# Substitutions in a minibinder against dTDP-4-dehydrorhamnose 3,5-epimerase

The target is dTDP-4-dehydrorhamnose 3,5-epimerase.

Target sequence: MTKYAAPSRQLIEGVKTKPLRLVPDERGWLLEILRVDETDLFSTFGQVYVSATYPGVVKAWHYHKDQTDNFACVAGMVKLVLVDTRDASPTKGFVNEFFLGTQNPTLVQVPNLVYHGWKCIGLEPSLVVNIPNEPYNREQPDEYRLEPHGSLPYDWSRKDG

Starting binder sequence: MEVYTKEELERNAKYMLRDYLLMKQQGFTLEEFIEKHEYDLKHSIPNYPELIEIFREEVKKYE

Modelled complex:
Amino acid sequence: MTKYAAPSRQLIEGVKTKPLRLVPDERGWLLEILRVDETDLFSTFGQVYVSATYPGVVKAWHYHKDQTDNFACVAGMVKLVLVDTRDASPTKGFVNEFFLGTQNPTLVQVPNLVYHGWKCIGLEPSLVVNIPNEPYNREQPDEYRLEPHGSLPYDWSRKDG
Amino acid sequence: MEVYTKEELERNAKYMLRDYLLMKQQGFTLEEFIEKHEYDLKHSIPNYPELIEIFREEVKKYE
């Protein structure tokens, strides 16, 4: 008997995705991530930052009480994992997996109170851009954590085919 | 968690070296760099102490 939840194909309540367009030309490429006129995604600007993760490294689990995150992987590849533990959620217990990078350019919006994390699954470091609707507050961080292993029903181990 | 091969550790150490050399220019010490990453490495790579050892050896080549 496995103690891990299988990923759901249905999105966790409040999670949104936007396919991103990688626009190439003779100089390289451009990837637009988020616009203020995308009112179904954008509410307010908080900050923008980039998080680099080395091959095989897991950064999990995080959630925010108020902050909404907008994640896009712009270099390398990550497996972004979301887990819904909200008591009143119609998708409580759901796990969503996203395999993100320029091979699958996608913005994933994660609402507050949904646990998230990622693992760098390529051979090079991953670069994840986050555009949250709140700035980081060093004195009272809106960031809550659980141990990456054993705390939620998700197995980060490599899966070979 | 799976033990990483020597080749995988060496690859990661080179990425860490590149980043450390950039952060050193900003005033970070080697020990501050290692401390900053240790939590994630510990929870991601069971043989992470070997990675740290390889990384330190790579750094010595630039001293």

All structures here are computed, and every effect on binding is a prediction drawn from them, not a measurement.

## 1. Binder Tyr4 and Arg18

Tyr4 packs against the target's Gly56 and hydrogen-bonds to its backbone, while Arg18 grazes the target's Pro125. How does a mutant with phenylalanine in place of Tyr4 and lysine in place of Arg18 look for binding?

Promising: predicted binding improves, and this becomes the parent sequence. Phe4 keeps the packing without the hydrogen bond, Lys18 makes no lasting contact, and binder Leu41 now meets the target's Val57. The hydroxyl seems dispensable, though neither substitution can be credited alone.

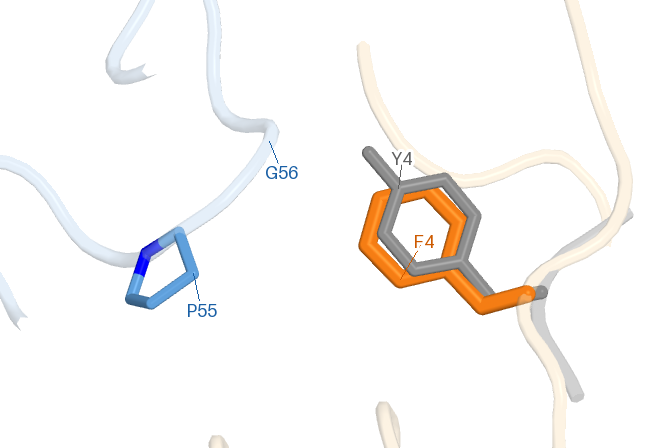
Phenylalanine in place of Tyr4 near the target's Pro55 and Gly56, with the old side chain gray, the new one orange and target residues blue. These views use one predicted model apiece and draw its polar contacts as dashes; only those that persist from model to model count as bonds in the text.

## 2. Binder Phe4

Phe4 rests on the target's Gly56. Can I order isoleucine in place of Phe4 without worrying about losing binding?

No, predicted binding drops. Ile4 has no stable hold on the target, and binder Leu41 loses the target's Val57. Glycine leaves its backbone exposed, and a flat ring probably covers it better than a shorter, branched chain.

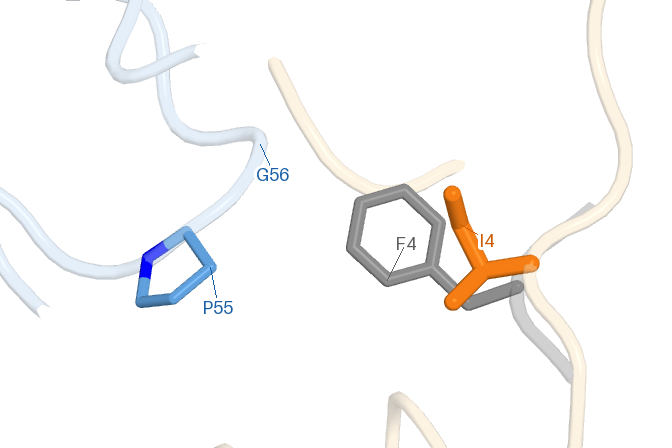
Isoleucine in place of Phe4, with the target's Pro55 and Gly56.

## 3. Binder Arg11

Arg11 lies against the target's Leu123. Compared with the parent sequence, does tryptophan in place of Arg11 improve binding?

No, computed binding declines sharply. Trp11 still touches that leucine, so the contacts do not explain the loss. A bulky, rigid ring may fit poorly where a flexible, charged chain sat.

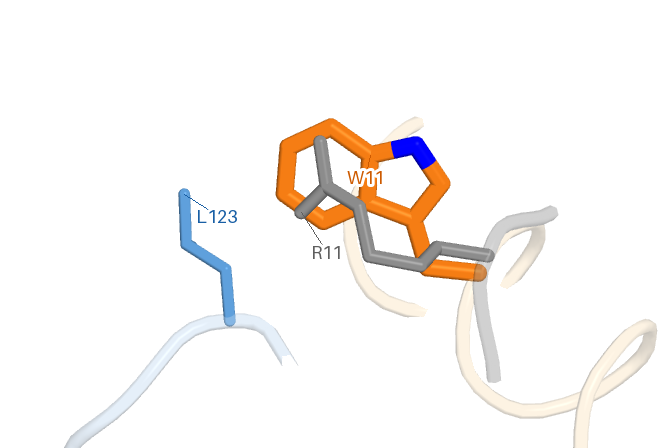
Tryptophan in place of Arg11, with the target's Leu123.

## 4. Binder Tyr39

Consider glutamine in place of Tyr39, a second-helix residue that only brushes the target's Arg145, Glu147 and Pro148. Does it raise, lower or preserve binding?

It lowers predicted binding. Gln39 makes no persistent contact, although binder Ile45 gains one with the target's Val57. Even light coverage by the ring may be useful, or tyrosine may support the binder's own structure.

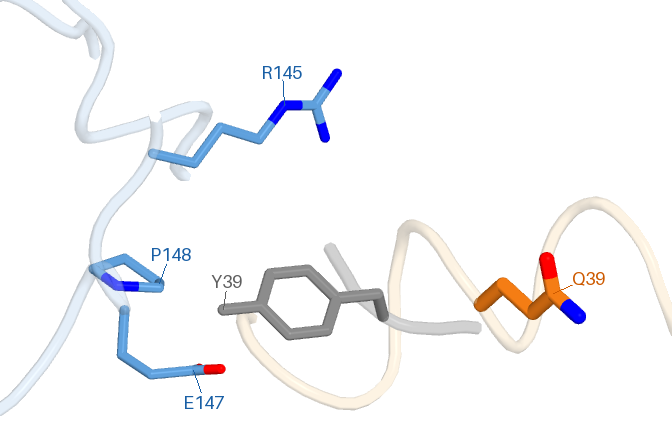
Glutamine in place of Tyr39, with the target's Arg145, Glu147 and Pro148.

## 5. Binder Arg11 and Ser44

Arg11 touches the target's Leu123, while Ser44 sits against the target's Val57 and hydrogen-bonds to the backbone of Val58. How do lysine in place of Arg11 and glycine in place of Ser44 look together?

Very poor; predicted binding deteriorates greatly. The mutant has no reliably modeled position on the target. Glycine removes the serine hydroxyl and can loosen a helix, but the lysine may also contribute.

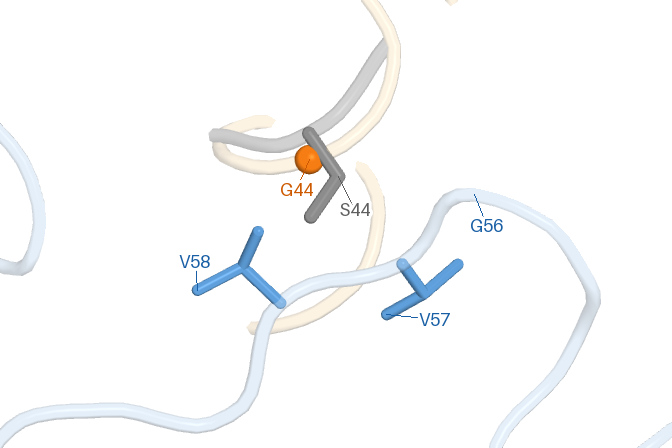
Glycine in place of Ser44, overlaid on the parent's pose, with the target's Gly56, Val57 and Val58.

## 6. Binder Asp19

Asp19 both packs against and hydrogen-bonds to the target's Tyr54. Is tyrosine in place of Asp19 safe to order without losing binding?

No, binding is expected to fall. Tyr19 retains only the packing. Binder His37 picks up a hydrogen bond to Tyr54, while binder Leu41 loses the target's Val57. A small carboxylate is probably a better partner for the target's hydroxyl than a large ring is.

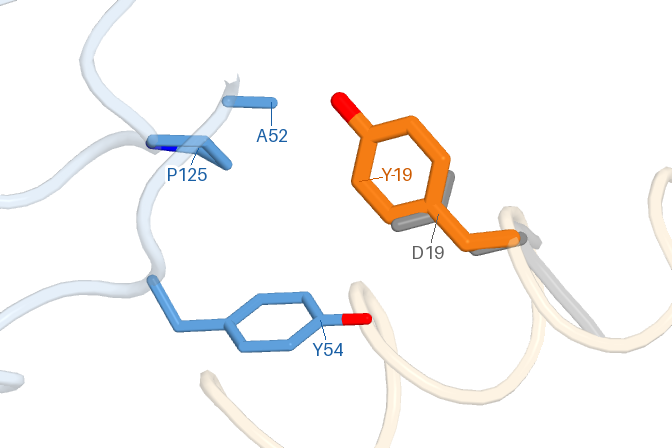
Tyrosine in place of Asp19, with the target's Ala52, Tyr54 and Pro125.

## 7. Binder Leu41

Leu41 makes a hydrophobic contact with the target's Val57. Does valine in place of Leu41 bind better than the parent sequence?

No, modeled binding declines. Val41 only skims the target's Tyr54 and Val57, and a new salt bridge from binder Glu2 to the target's Lys119 does not compensate. Valine is likely too short here, and it also suits helices less well.

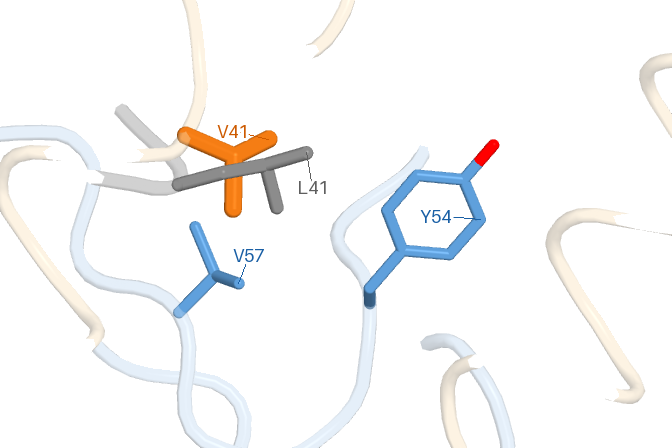
Valine in place of Leu41, with the target's Tyr54 and Val57.

## 8. Binder Met1

Consider lysine in place of Met1, which leans on the target's His149. Does binding rise, fall or hold?

It holds about level in the prediction, and the parent sequence stays. Lys1 touches the same histidine. Both side chains are long and flexible, which may be all this terminal contact needs.

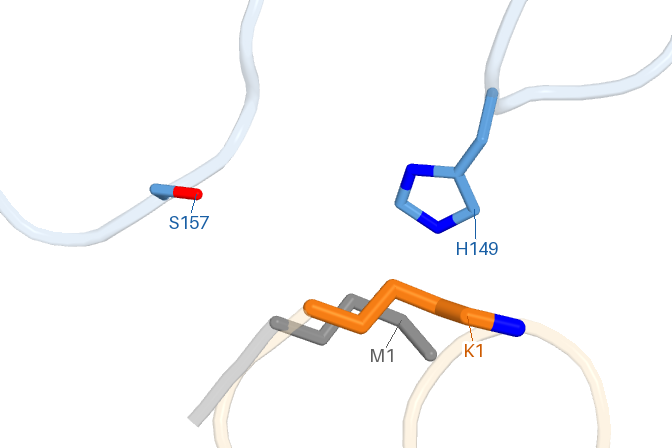
Lysine in place of Met1, with the target's His149 and Ser157.

## 9. Binder Met1 and Met16

Met1 contacts the target's His149, and Met16 the target's Tyr54. What is the outlook for glutamine in place of Met1 together with phenylalanine in place of Met16?

Poor; predicted binding weakens. Both contacts survive and binder Glu2 gains a salt bridge to the target's Lys119, so the contacts offer no explanation. Position 1 tolerates lysine, which casts some suspicion on the stiffer Phe16, but neither substitution is tested separately.

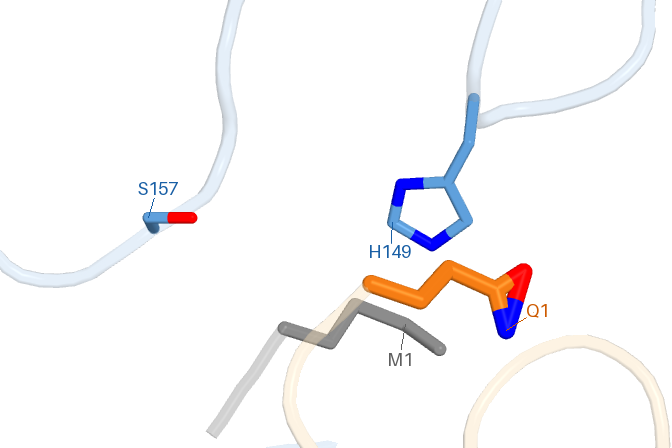
Glutamine in place of Met1, with the target's His149 and Ser157.

## 10. Binder His37

His37 packs against the target's Tyr54. Can I order asparagine in place of His37 and expect to keep binding?

Yes, predicted binding improves, and the mutant becomes the parent sequence. Asn37 hardly reaches Tyr54, so added contact is not the reason. A smaller side chain may ease crowding around a tyrosine that binder Tyr15, Met16 and Asp19 already touch.

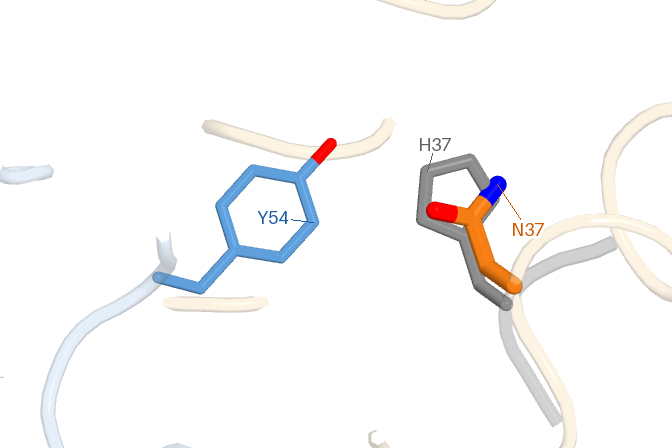
Asparagine in place of His37, with the target's Tyr54.

## 11. Binder Pro46

Pro46 sits in a loop, with no sustained target contact. Does lysine in place of Pro46 improve on the parent sequence?

Yes, computed binding improves, and Lys46 is carried forward. It makes no lasting contact either, but binder Glu2 gains a salt bridge to the target's Lys119 and a hydrogen bond to the backbone of Arg158. The effect appears indirect, perhaps because removing proline lets the binder settle differently.

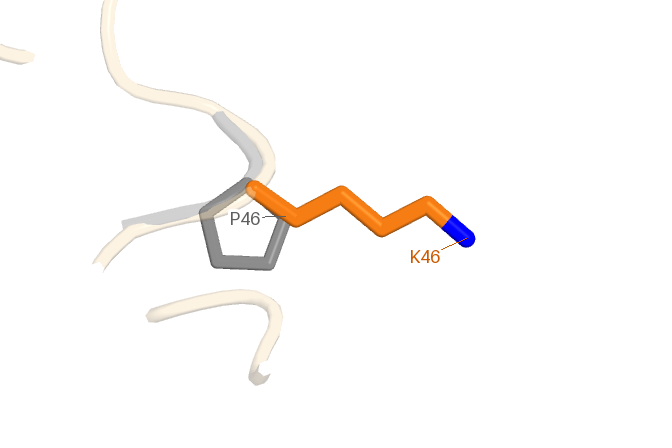
Lysine in place of Pro46, with no target residue close enough to be drawn.

## 12. Binder Glu2

Glu2 forms salt bridges with the target's Lys119 and Arg158, packs against Ser157 and Arg158, and hydrogen-bonds to the Arg158 backbone. Consider aspartate in place of Glu2. Does it raise, lower or preserve binding?

It raises predicted binding, giving a new parent sequence. Asp2 keeps all of these interactions except the one with Ser157. The shorter chain may deliver the same charge with less flexibility to give up on binding.

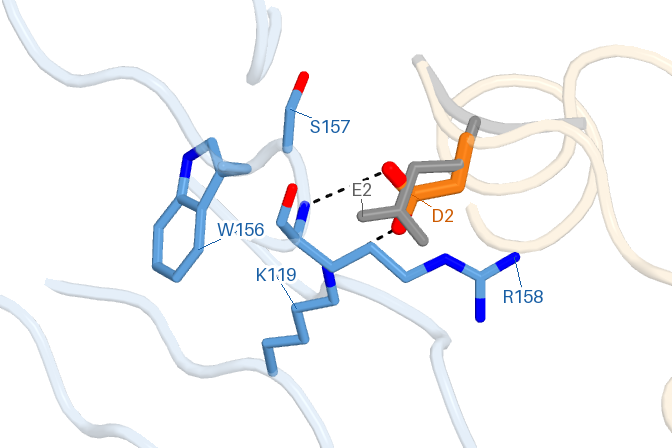
Aspartate in place of Glu2, with the target's Lys119, Trp156, Ser157 and Arg158.

## 13. Binder Asp2 and Asp19

Asp2 bridges the target's Lys119 and Arg158, and Asp19 hydrogen-bonds to the target's Tyr54. How does a mutant with tyrosine in place of both Asp2 and Asp19 look?

Very poor; predicted binding falls steeply. No trustworthy bound arrangement emerges. Tyr19 alone is a setback in mutant 6, and losing the charge at position 2 plausibly adds to it, though their shares cannot be separated.

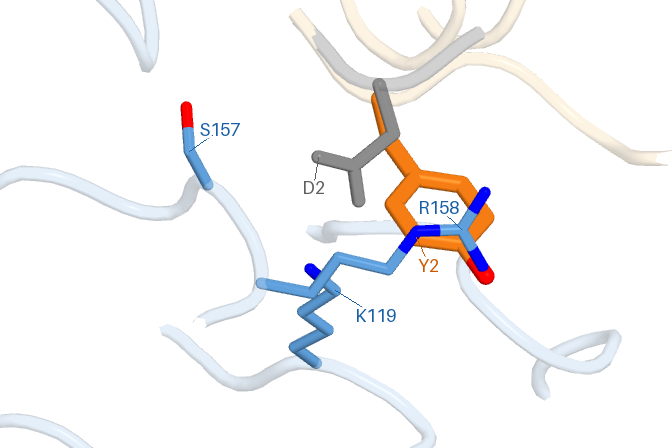
Tyrosine in place of Asp2, overlaid on the parent's pose, with the target's Lys119, Ser157 and Arg158.

## 14. Binder Asp2 and Tyr39

Asp2 pairs with the target's Lys119 and Arg158, while Tyr39 lightly touches the target from Arg145 to Pro148. Can I order alanine in place of Asp2 with glutamine in place of Tyr39 without risking binding?

No, binding is expected to drop severely. The binder's placement becomes uncertain. Alanine cannot form salt bridges, but Gln39 is unfavorable by itself in mutant 4, so both may matter.

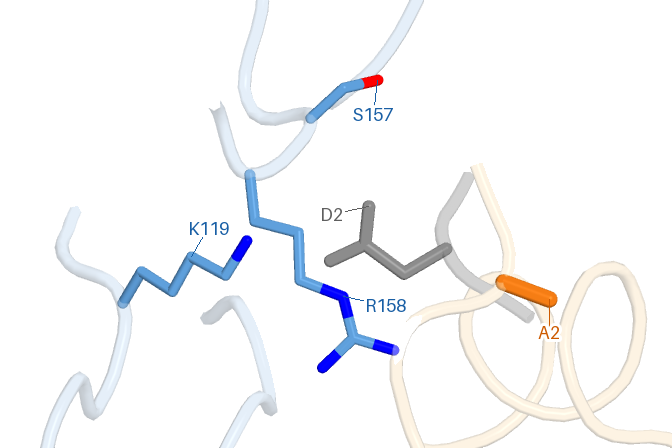
Alanine in place of Asp2, overlaid on the parent's pose, with the target's Lys119, Ser157 and Arg158.

## 15. Binder Asp2

Asp2 offers its negative charge to the target's Lys119 and Arg158. Does valine in place of Asp2, on its own, improve binding over the parent sequence?

No, predicted binding is far weaker. Val2 keeps no regular contact, and binder Glu8 also loses its salt bridge to Arg158. This single substitution suggests that the carboxylate anchors the region, consistent with both double mutants that remove it.

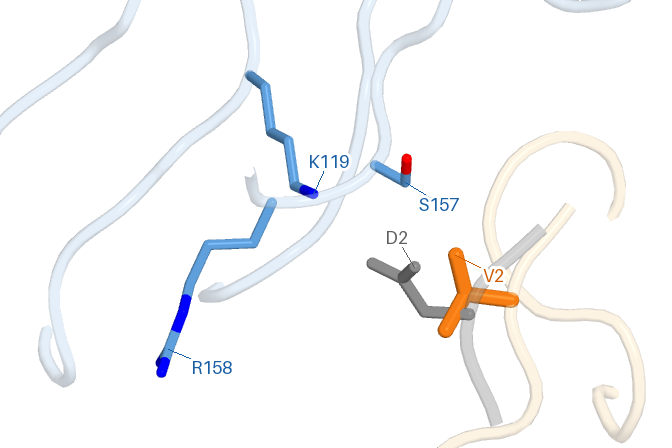
Valine in place of Asp2, with the target's Lys119, Ser157 and Arg158.

## 16. Binder Glu8

Consider lysine in place of Glu8, a first-helix residue that forms a salt bridge with the target's Arg158. Is binding raised, lowered or preserved?

It is greatly lowered in the prediction. Lys8 does not settle on the target, and binder Met1 loses the target's His149. Binder Asp2 also loses its bonds to the target's Lys119 and Arg158 backbone. Repulsion from the arginine probably dislodges the binder's N-terminal end.

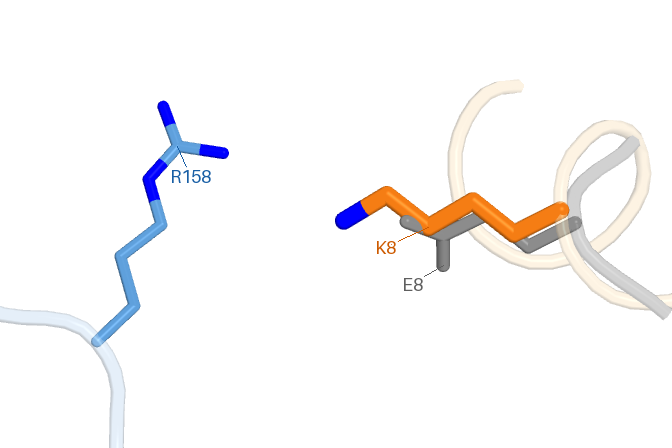
Lysine in place of Glu8, with the target's Arg158.

## 17. Binder Asp19

Asp19 lies against the target's Tyr54 and shares a hydrogen bond with it. How does valine in place of Asp19 look for binding?

Poor; modeled binding deteriorates. Val19 still packs there, but its side chain cannot hydrogen-bond. Tyrosine and valine differ widely in size yet lose the same bond, making that the likely cause.

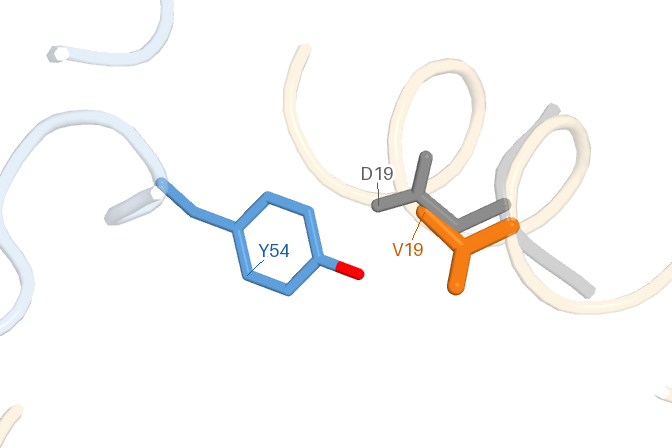
Valine in place of Asp19, with the target's Tyr54.

## What does this target want from a binder?

The best design is mutant 12, predicted to bind far better than the starting binder, with a confidently modeled interface. It carries Asp2, Phe4, Lys18, Asn37 and Lys46.

Final binder sequence: MDVFTKEELERNAKYMLKDYLLMKQQGFTLEEFIEKNEYDLKHSIKNYPELIEIFREEVKKYE

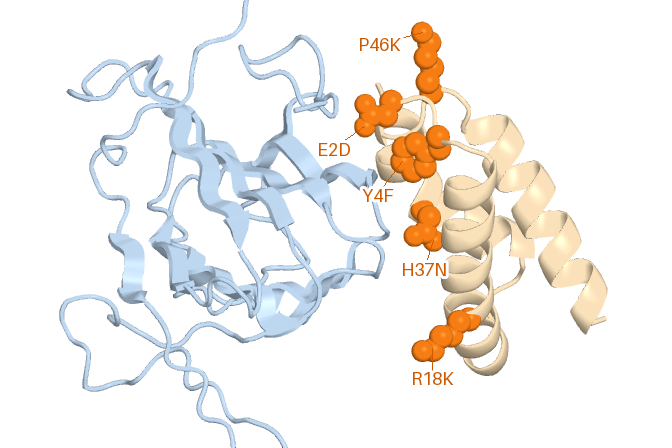
The whole final complex, with the target pale blue, the binder pale orange and the side chains that differ from the start as orange spheres.

The predictions favor acidic side chains facing the target's Lys119 and Arg158: aspartate over glutamate at binder position 2, and glutamate at 8. Around the target's Tyr54, they favor hydrogen-bonding Asp19 and a small Asn37. For packing, they favor an aromatic ring at binder position 4 over the target's Gly56, leucine at 41 against its Val57, and arginine at 11 beside its Leu123. Tyrosine is preferred to glutamine at binder position 39 and lysine to proline at 46, while position 1 accepts methionine or lysine.

Other modeled contacts are not tested individually. Binder Tyr15 and Met16 pack on the target's Tyr54, and binder Asp40 pairs with its Arg145. Binder Val3, Asn12, Tyr15, His43 and Ser44 hydrogen-bond to the target's Arg158, Pro55, Leu123, His149 and Val58, respectively.

The predictions argue most strongly against removing the binder's charge at 2, reversing it at 8, placing tryptophan at 11, or combining Lys11 with Gly44. They also disfavor isoleucine at 4, valine at 41, and trading the hydrogen bond at 19 for packing alone.